The target was a bacterial protein with a fluoroacetyl-CoA-specific thioesterase-like domain, and the sequence used may cover just one domain of it. The binder was a 64-residue minibinder.

Target sequence: MAKDIPIGARGEAEETVEFKHTLTSHHPELPPVYSTPEMIRLMETAAFHALQPYCEGDEITVGTSINIEHRAASRIGTRVKAEAALESFDGRFYTLRVTARDEKQEIGRGTVGRAVVSIGKFVERMKGGSGSAAREIPRPARENAGLRDDAPPGK

Starting binder: GFTLTINIRVPGSPVPPEVIVYGEPDSVEVEVYRDEEGWVVVNIRVESEDDDPVEVEIYNLYAR

Predicted starting complex, target first:
């Protein structure tokens, strides 16, 4: 059953930047600053927290779009807080305004889109399901943290 | 079917971002460039007729 999630529903997430959140943890030659994918993950977590209280049963939200700027560096030890607020719903996708701040300034902002899916249908398809489950596989919450490109290295 | 869109803008690093898409989408469009203000822009559009899961990973992206 669809839920009436109120415009302005809010969520938060915060973390202190550690080495594991930096580009250096994956690429030692890059500076030890908070990576853009980690900021996006924090914003997505804030958005998840905003909507999850209104989900029922085995429902969760998954990401469907990301439109953000990451405007300022944050070094190890910096506390970063992301906030999300529901801005609109078009009948399928929720759009949330998101911001992230460190102690000095807003370091990023934009919007993220999310949709409600049922995990139970996905799990039942994987256990013994048939072709009927192939069209409803939930999307992972990490969709903004990876890449496959026909262009970059072999461009 | 679904469309996933990702649009990211950051003051860029000297190392190009890498984008990896997992799954079997029908199309993947990736655009990475530096705009007039010197920001790195990453625009990704993934389309799939099936609702099979798609995961996108982005590397080497940070604010200066």
């Amino acid at each position: 059953m669809a839920k009436d999630i109120p415009i302005g529903a809010r969520g938060e997430a915060e973390e202190t930047v550690e080495f594991k959140h930096t580009l250096t943890s994956h690429h030692p030659e890059l500076p030890p600053v908070y990576s853009t994918p980690e900021m996006i993950r924090l914003m997505e977590t804030a958005a998840f927290h905003a909507l999850q209280p209104y989900c029922e049963g085995d429902e969760i939200t998954v990401g469907t779009s990301i439109n953000i700027e990451h405007r300022a560096a944050s070094r190890i030890g910096t506390r970063v807080k992301a906030e999300a607020a529901l801005e609109s719903f078009d009948g399928r996708f929720y759009t949330l305004r998101v911001t992230a701040r460190d102690e000095k300034q807003e370091i990023g902002r934009g919007t993220v889109g999310r949709a409600v899916v049922s995990i139970g249908k996905f799990v039942e398809r994987m256990k013994g399901g048939s072709g009927s489950a192939a069209r409803e596989i939930p999307r992972p919450a990490r969709e903004n943290a990876g890449l496959r490109d026909d262009a970059p290295p072999g461009k | 079917g679904f469309t996933l869109t990702i649009n990211i803008r950051v003051p860029g690093s000297p190392v190009p971002p890498e984008v990896i898409v997992y799954g079997e989408p029908d199309s993947v469009e990736v655009e990475v460039y530096r705009d007039e203000e010197g920001w790195v822009v990453v625009n990704i559009r993934v389309e799939s007729e099936d609702d099979d899961p798609v995961e996108v990973e982005i590397y080497n992206l940070y604010a200066r």

The site centred on a target strand running from T64 to H70 and the loop after it, R71 to A73. Beside these lay a largely nonpolar patch that included L23, L30, P31, V33, T36 and I40. The starting binder paired its first strand with the target strand through backbone hydrogen bonds and set its C-terminal loop against the patch.

All structures here were predicted, and every change in binding was computed from them rather than measured. Each step mutated the best design so far, called the parent, and was compared with it.

## Step 1: I6S and Y62M

Binder I6, in the first strand, rested against target I66. Binder Y62, in the C-terminal loop, touched target L23, P31 and V33 and hydrogen-bonded through its backbone to T36. Together, I6S and Y62M came out behind in the prediction. The variant could not be placed reliably on the target. Serine may have been too small and polar to cover target I66, but the mutations were not tested separately.

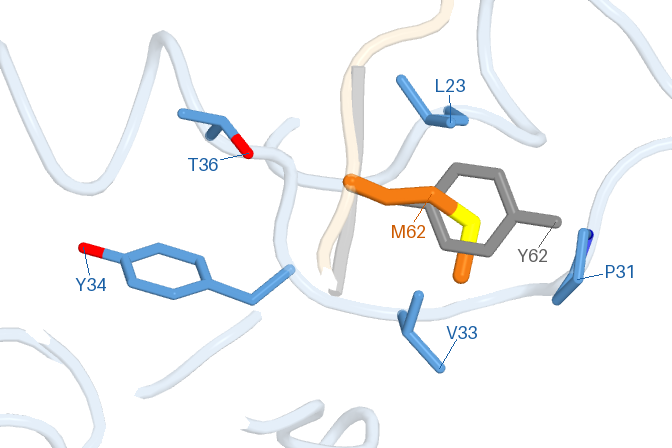
Y62M near target L23, P31, V33, Y34 and T36, with the old side chain gray, the new one orange and target residues blue. Dashes in these pictures mark polar contacts in a single prediction; the description keeps to bonds found in a majority of the models.

## Step 2: F2V and I6S

F2V shortened a first-strand residue that grazed target R92, while I6S again replaced the isoleucine lying against target I66. The pair was predicted to be harmful, and its binding mode was uncertain. Because this step shared I6S with the previous one, the lost isoleucine was the likeliest common cause.

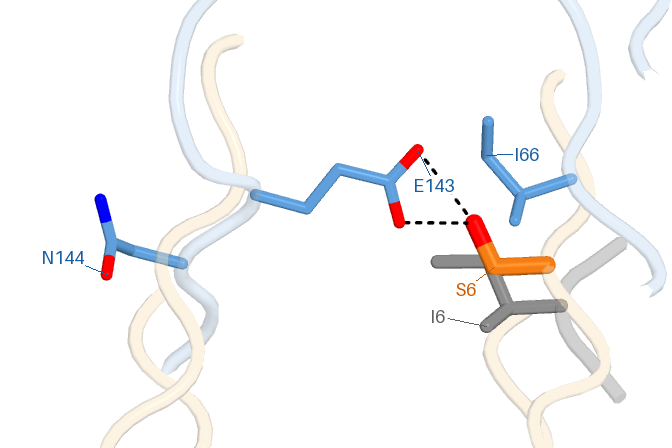
I6S with target I66, E143 and N144.

## Step 3: G1Y and I8T

The backbone of binder G1 hydrogen-bonded to target R92, and binder I8 nestled against target I40 and I68. With G1Y and I8T, the design fell behind its parent in the prediction. No dependable placement emerged. Threonine would put a hydroxyl against nonpolar side chains, a plausible cost, although the bulky new N-terminal residue could also have contributed.

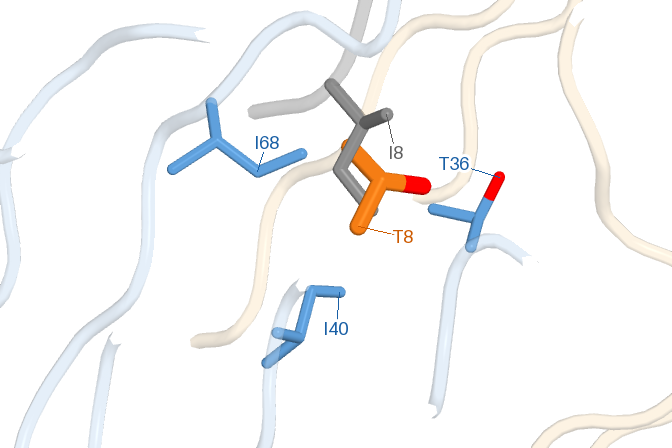
I8T with target T36, I40 and I68.

## Step 4: D50E

D50E lengthened an acidic binder loop residue that had no consistent contact with the target. It was predicted to be harmless but no real help, so the starting design remained the parent. The binder settled differently, yet the glutamate found no lasting partner either, as might be expected of a conservative change outside the interface.

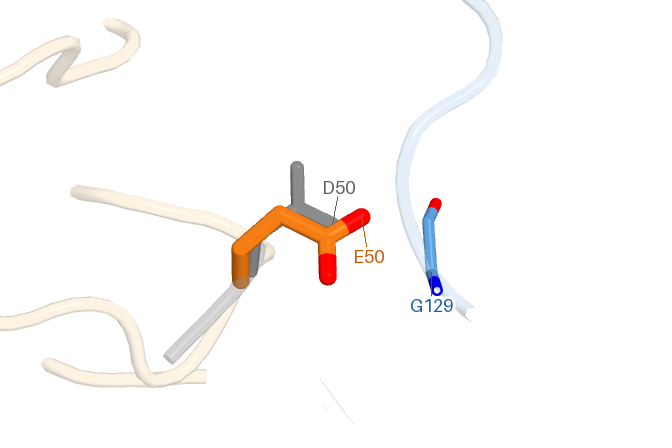
D50E near target G129, with the earlier binder superimposed on the new pose.

## Step 5: F2V and P11L

F2V and P11L altered opposite ends of the binder's first strand, where F2 brushed target R92 and P11 lay against target R71. This variant came out ahead in the prediction and became the parent.

Binder L11 kept the contact with target R71 and added a backbone hydrogen bond to target H70, while binder V2 had no regular partner. As the binder moved, its G1 lost the bond to target R92 and its V15 left target L30. Proline has no amide hydrogen to donate, so replacing it probably let the strand pairing extend, though P11L was never tried alone.

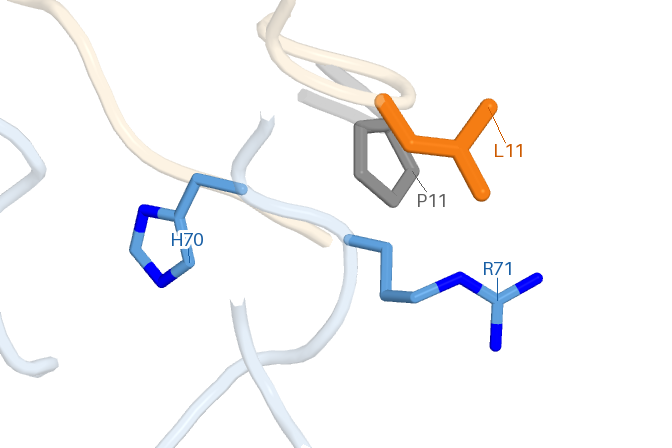
P11L with target H70 and R71.

## Step 6: D50E

D50E was tried again in the new parent, where the backbone of binder D50 hydrogen-bonded to target R125. The prediction put the two designs about level, and the mutation was not kept. In the altered pose, binder E50 only skimmed target R92, and binder N7 lost its hydrogen bond to target N67. These peripheral polar contacts apparently counted for little on balance.

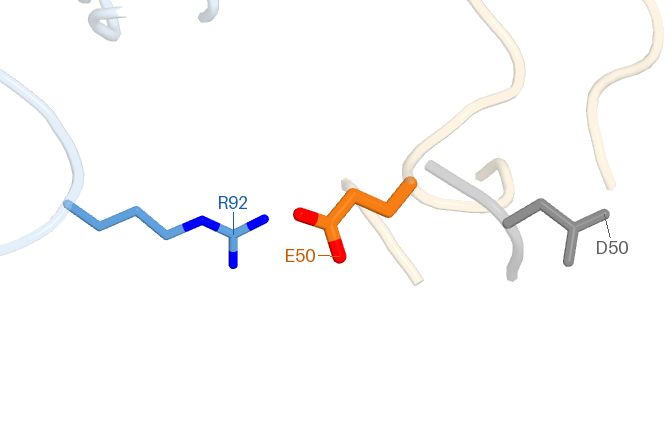
D50E near target R92, with the earlier binder overlaid on the new pose.

## Step 7: L4I and Y62M

Binder L4 sat against target T64, and binder Y62 covered target L23, P31 and V33. The combination of L4I and Y62M was predicted to be helpful, and both were carried forward.

Binder I4 made only slight contact with target T64, while binder M62 kept the tyrosine's nonpolar partners. A change in pose brought binder V15 back to target L30. Flexible methionine may have fitted the patch more easily, and β-branched isoleucine may have favored the strand conformation. Either could explain the gain, which also added to the suspicion that I6S was the problem in step 1.

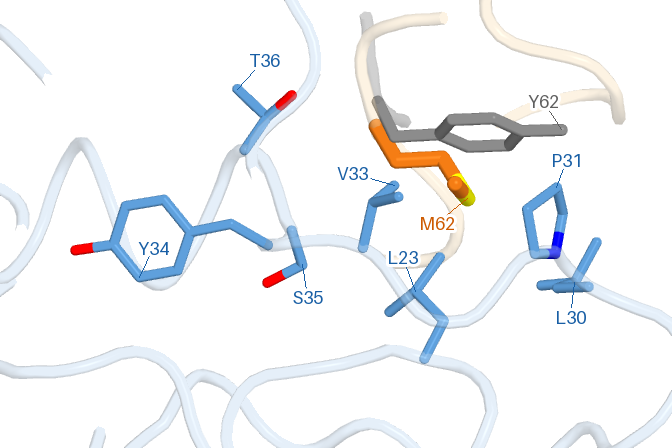
Y62M among target L23, L30, P31, V33, Y34, S35 and T36.

## Step 8: I8E and D51L

I8E put a charge on the binder residue facing target I40 and I68, and D51L removed one from a loop residue that just reached target R125. The variant came out far behind in the prediction, with no trustworthy pose. Burying a carboxylate against isoleucines strips away its water without offering a polar partner. That was the likely cause and agreed with step 3, although D51L may have shared the blame.

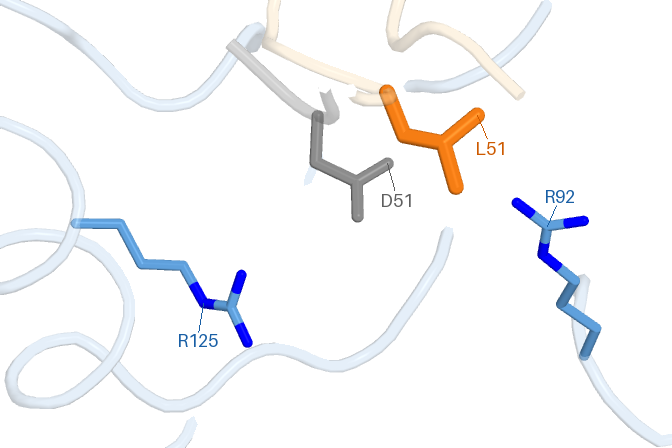
D51L near target R92 and R125, with the variant superimposed on the earlier design's pose.

## Step 9: R64H

R64H changed the binder's C-terminal residue, which lightly touched target P31, R71 and A73. Predicted binding was essentially unchanged, and the parent stayed. The histidine settled more closely against target P31, but that contact brought no evident net benefit.

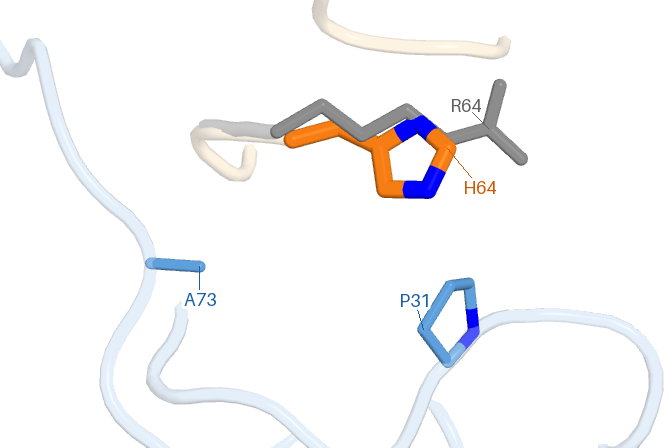
R64H with target P31 and A73.

## Step 10: E55P and E57T

In the binder's fifth strand, E55 formed a salt bridge with target R148, and E57 leaned on the same arginine. Introducing E55P and E57T was predicted to be harmful. Neither new residue held a contact with the target. The lost charge pairing may have mattered, and proline may also have disturbed the binder's own sheet.

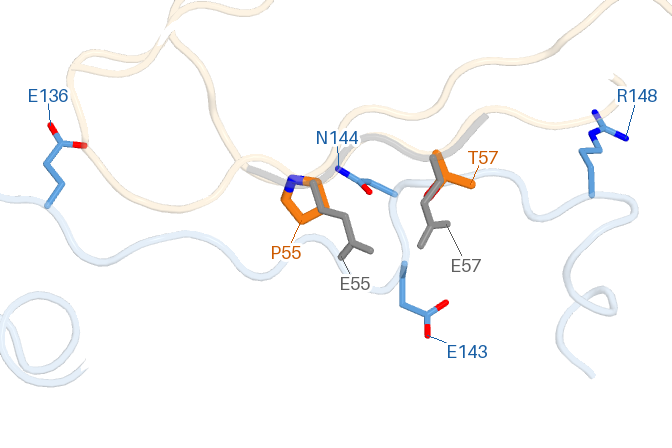
E55P and E57T with target E136, E143, N144 and R148.

## Step 11: D52Y and A63Y

D52Y and A63Y placed tyrosines in binder loops, where D52 had grazed target R135 and A63 had fitted against target H70, R71 and A72. The prediction left this design far behind the parent.

There were new contacts nonetheless. Binder Y63 reached target A73 and hydrogen-bonded to the backbone of R71, and binder Y52 met target G129. Binder D50 gained a salt bridge to target R92, and binder P53 touched target M126. However, binder L11 lost both its backbone bond to target H70 and its contact with R71. The large ring at position 63 may have displaced the end of the paired strand, costing more than the added contacts returned.

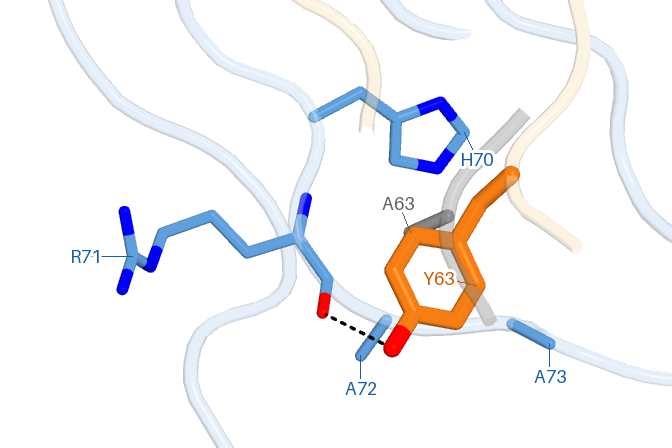
A63Y with target H70, R71, A72 and A73.

## Step 12: S48K

Binder S48, in the fourth strand, had no persistent contact with the target. S48K came out ahead in the prediction and joined the parent. The lysine had no target partner either, but the binder shifted so that its P53 lay against target R125. The benefit may have been indirect, through the neighboring loop or the reduced net charge of an acidic binder. The contacts did not settle this.

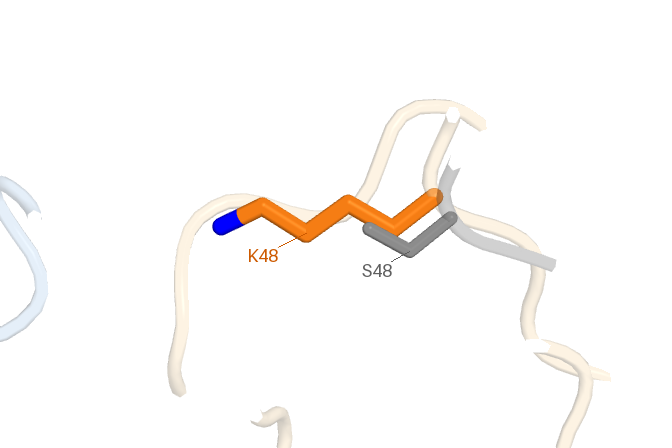
S48K, with no target residue near enough to be drawn.

## Step 13: N7W and D52E

Binder N7 made backbone hydrogen bonds with target I66 and I68 and lay beside N67, while binder D52 brushed target R125. N7W with D52E was predicted to be harmful. Both new residues kept those contacts, but binder P53 came away from target R125. Tryptophan may have been too bulky beside the polar target N67, nudging the binder into a less favorable position.

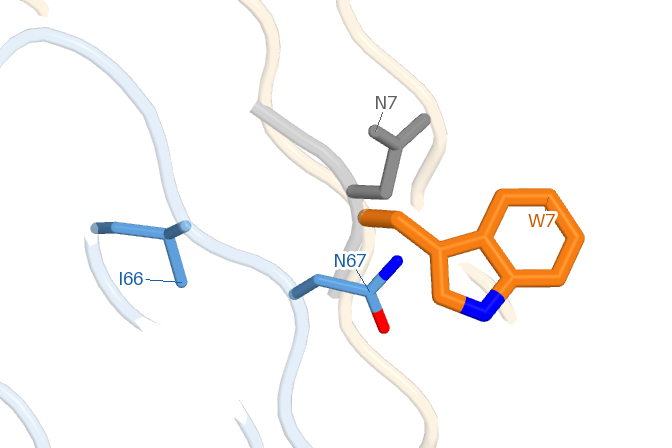
N7W with target I66 and N67.

## Step 14: N7F and P14A

N7F placed another aromatic ring beside target N67, and P14A replaced a binder loop proline that skimmed target L30. This pair came out far behind in the prediction. Binder F7 preserved the strand pairing and the contact with target N67, while binder A14 had no stable partner. Such small contact changes did not explain so large a drop. A poor fit for aromatics at position 7 would agree with step 13, and losing the proline may have loosened the loop.

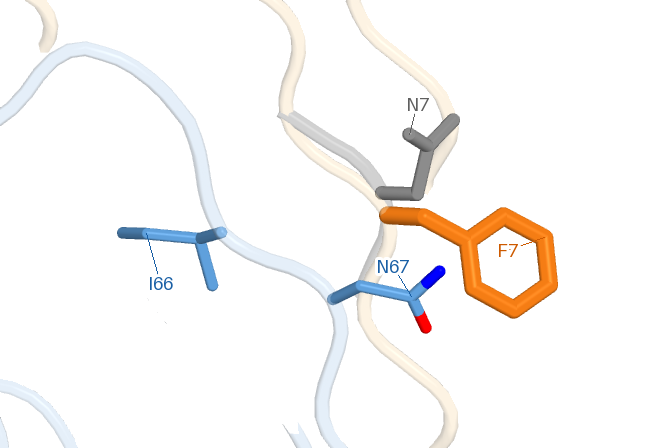
N7F with target I66 and N67.

## Step 15: E24T and E55G

In this parent, neither binder E24, in a loop, nor binder E55, in the fifth strand, consistently touched the target. E24T and E55G together were predicted to be harmful. The new residues also stayed clear of the target, but binder P53 lost contact with target F122 and R125. Glycine, like proline in step 10, is a poor strand former, so a weakened binder sheet could account for both results.

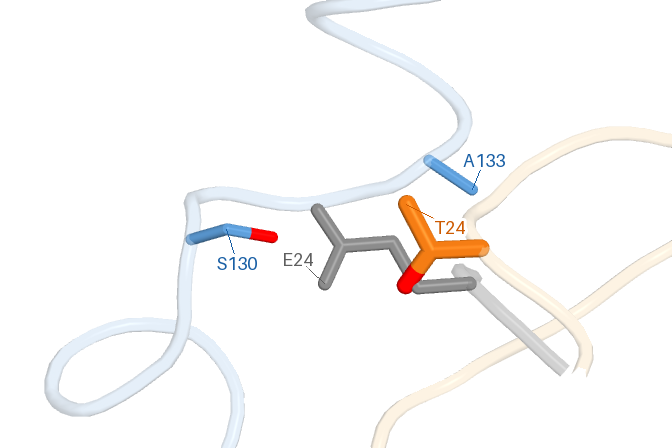
E24T with target S130 and A133.

## Step 16: I20M and E57I

I20M and E57I changed residues in the binder's second and fifth strands, both without a regular target partner. In the prediction, the variant came out behind. Binder M20 remained out of contact, binder I57 only grazed target D149, and binder P53 again slipped off target R125. An indirect effect on the binder's shape or placement seemed likely, but it could not be assigned to either mutation.

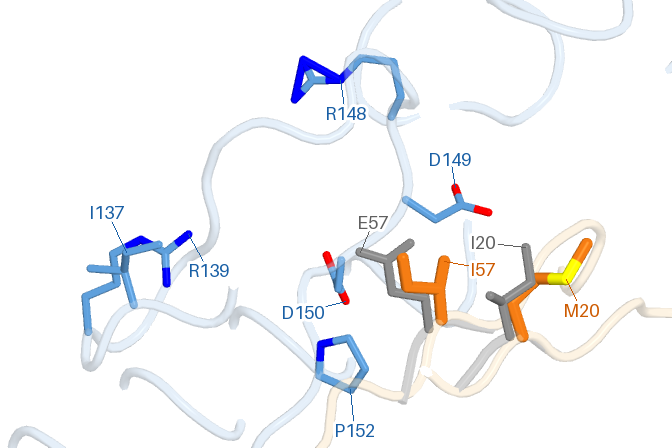
E57I and I20M with target I137, R139, R148, D149, D150 and P152.

## The resulting design and what the predictions favored

The best design was the one from step 12, carrying F2V, L4I, P11L, S48K and Y62M. It came out far ahead of the start in the prediction, and its interface was modelled with confidence.

Final binder: GVTITINIRVLGSPVPPEVIVYGEPDSVEVEVYRDEEGWVVVNIRVEKEDDDPVEVEIYNLMAR

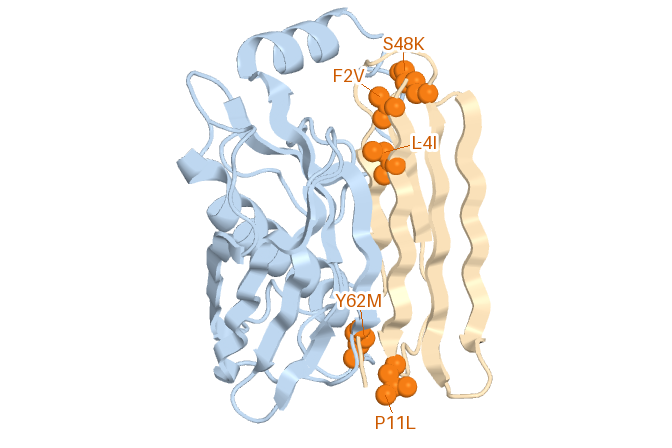
The whole final complex, with the target pale blue, the binder pale orange and the side chains that differ from the start as orange spheres.

The predictions favored a binder that paired a strand with the target's, using the backbone of binder positions 5, 7, 9 and 11 to reach target I66, I68 and H70. At binder position 11, this appeared to call for a residue with a free amide hydrogen, such as leucine. Nonpolar side chains supported the pairing, with binder I6 on target I66, binder I8 on target I40 and I68, and binder V10 on target T36 and H70. On the strand's other face, the small polar binder N7 lay beside target N67, and binder R9 formed a salt bridge with target E69.

The binder's C-terminal loop supplied another anchor. Its N60 hydrogen-bonded to target H27, its L61 held target T36, its flexible M62 covered target L23, L30, P31 and V33, and its small A63 fitted against target H70 to A72. Further away, binder P53 rested on the target helix bearing F122, R125 and M126, a contact that several lower-ranked variants weakened. Lysine was preferred to serine at binder position 48 despite having no lasting target contact.

What to avoid was less certain, because every unfavorable variant carried paired mutations. The predictions argued against polar or charged residues at binder positions 6 and 8, aromatic rings at 7 and 63, and proline or glycine at 55. They also suggested that extra contacts at the edges were a poor trade for any of the central strand pairing.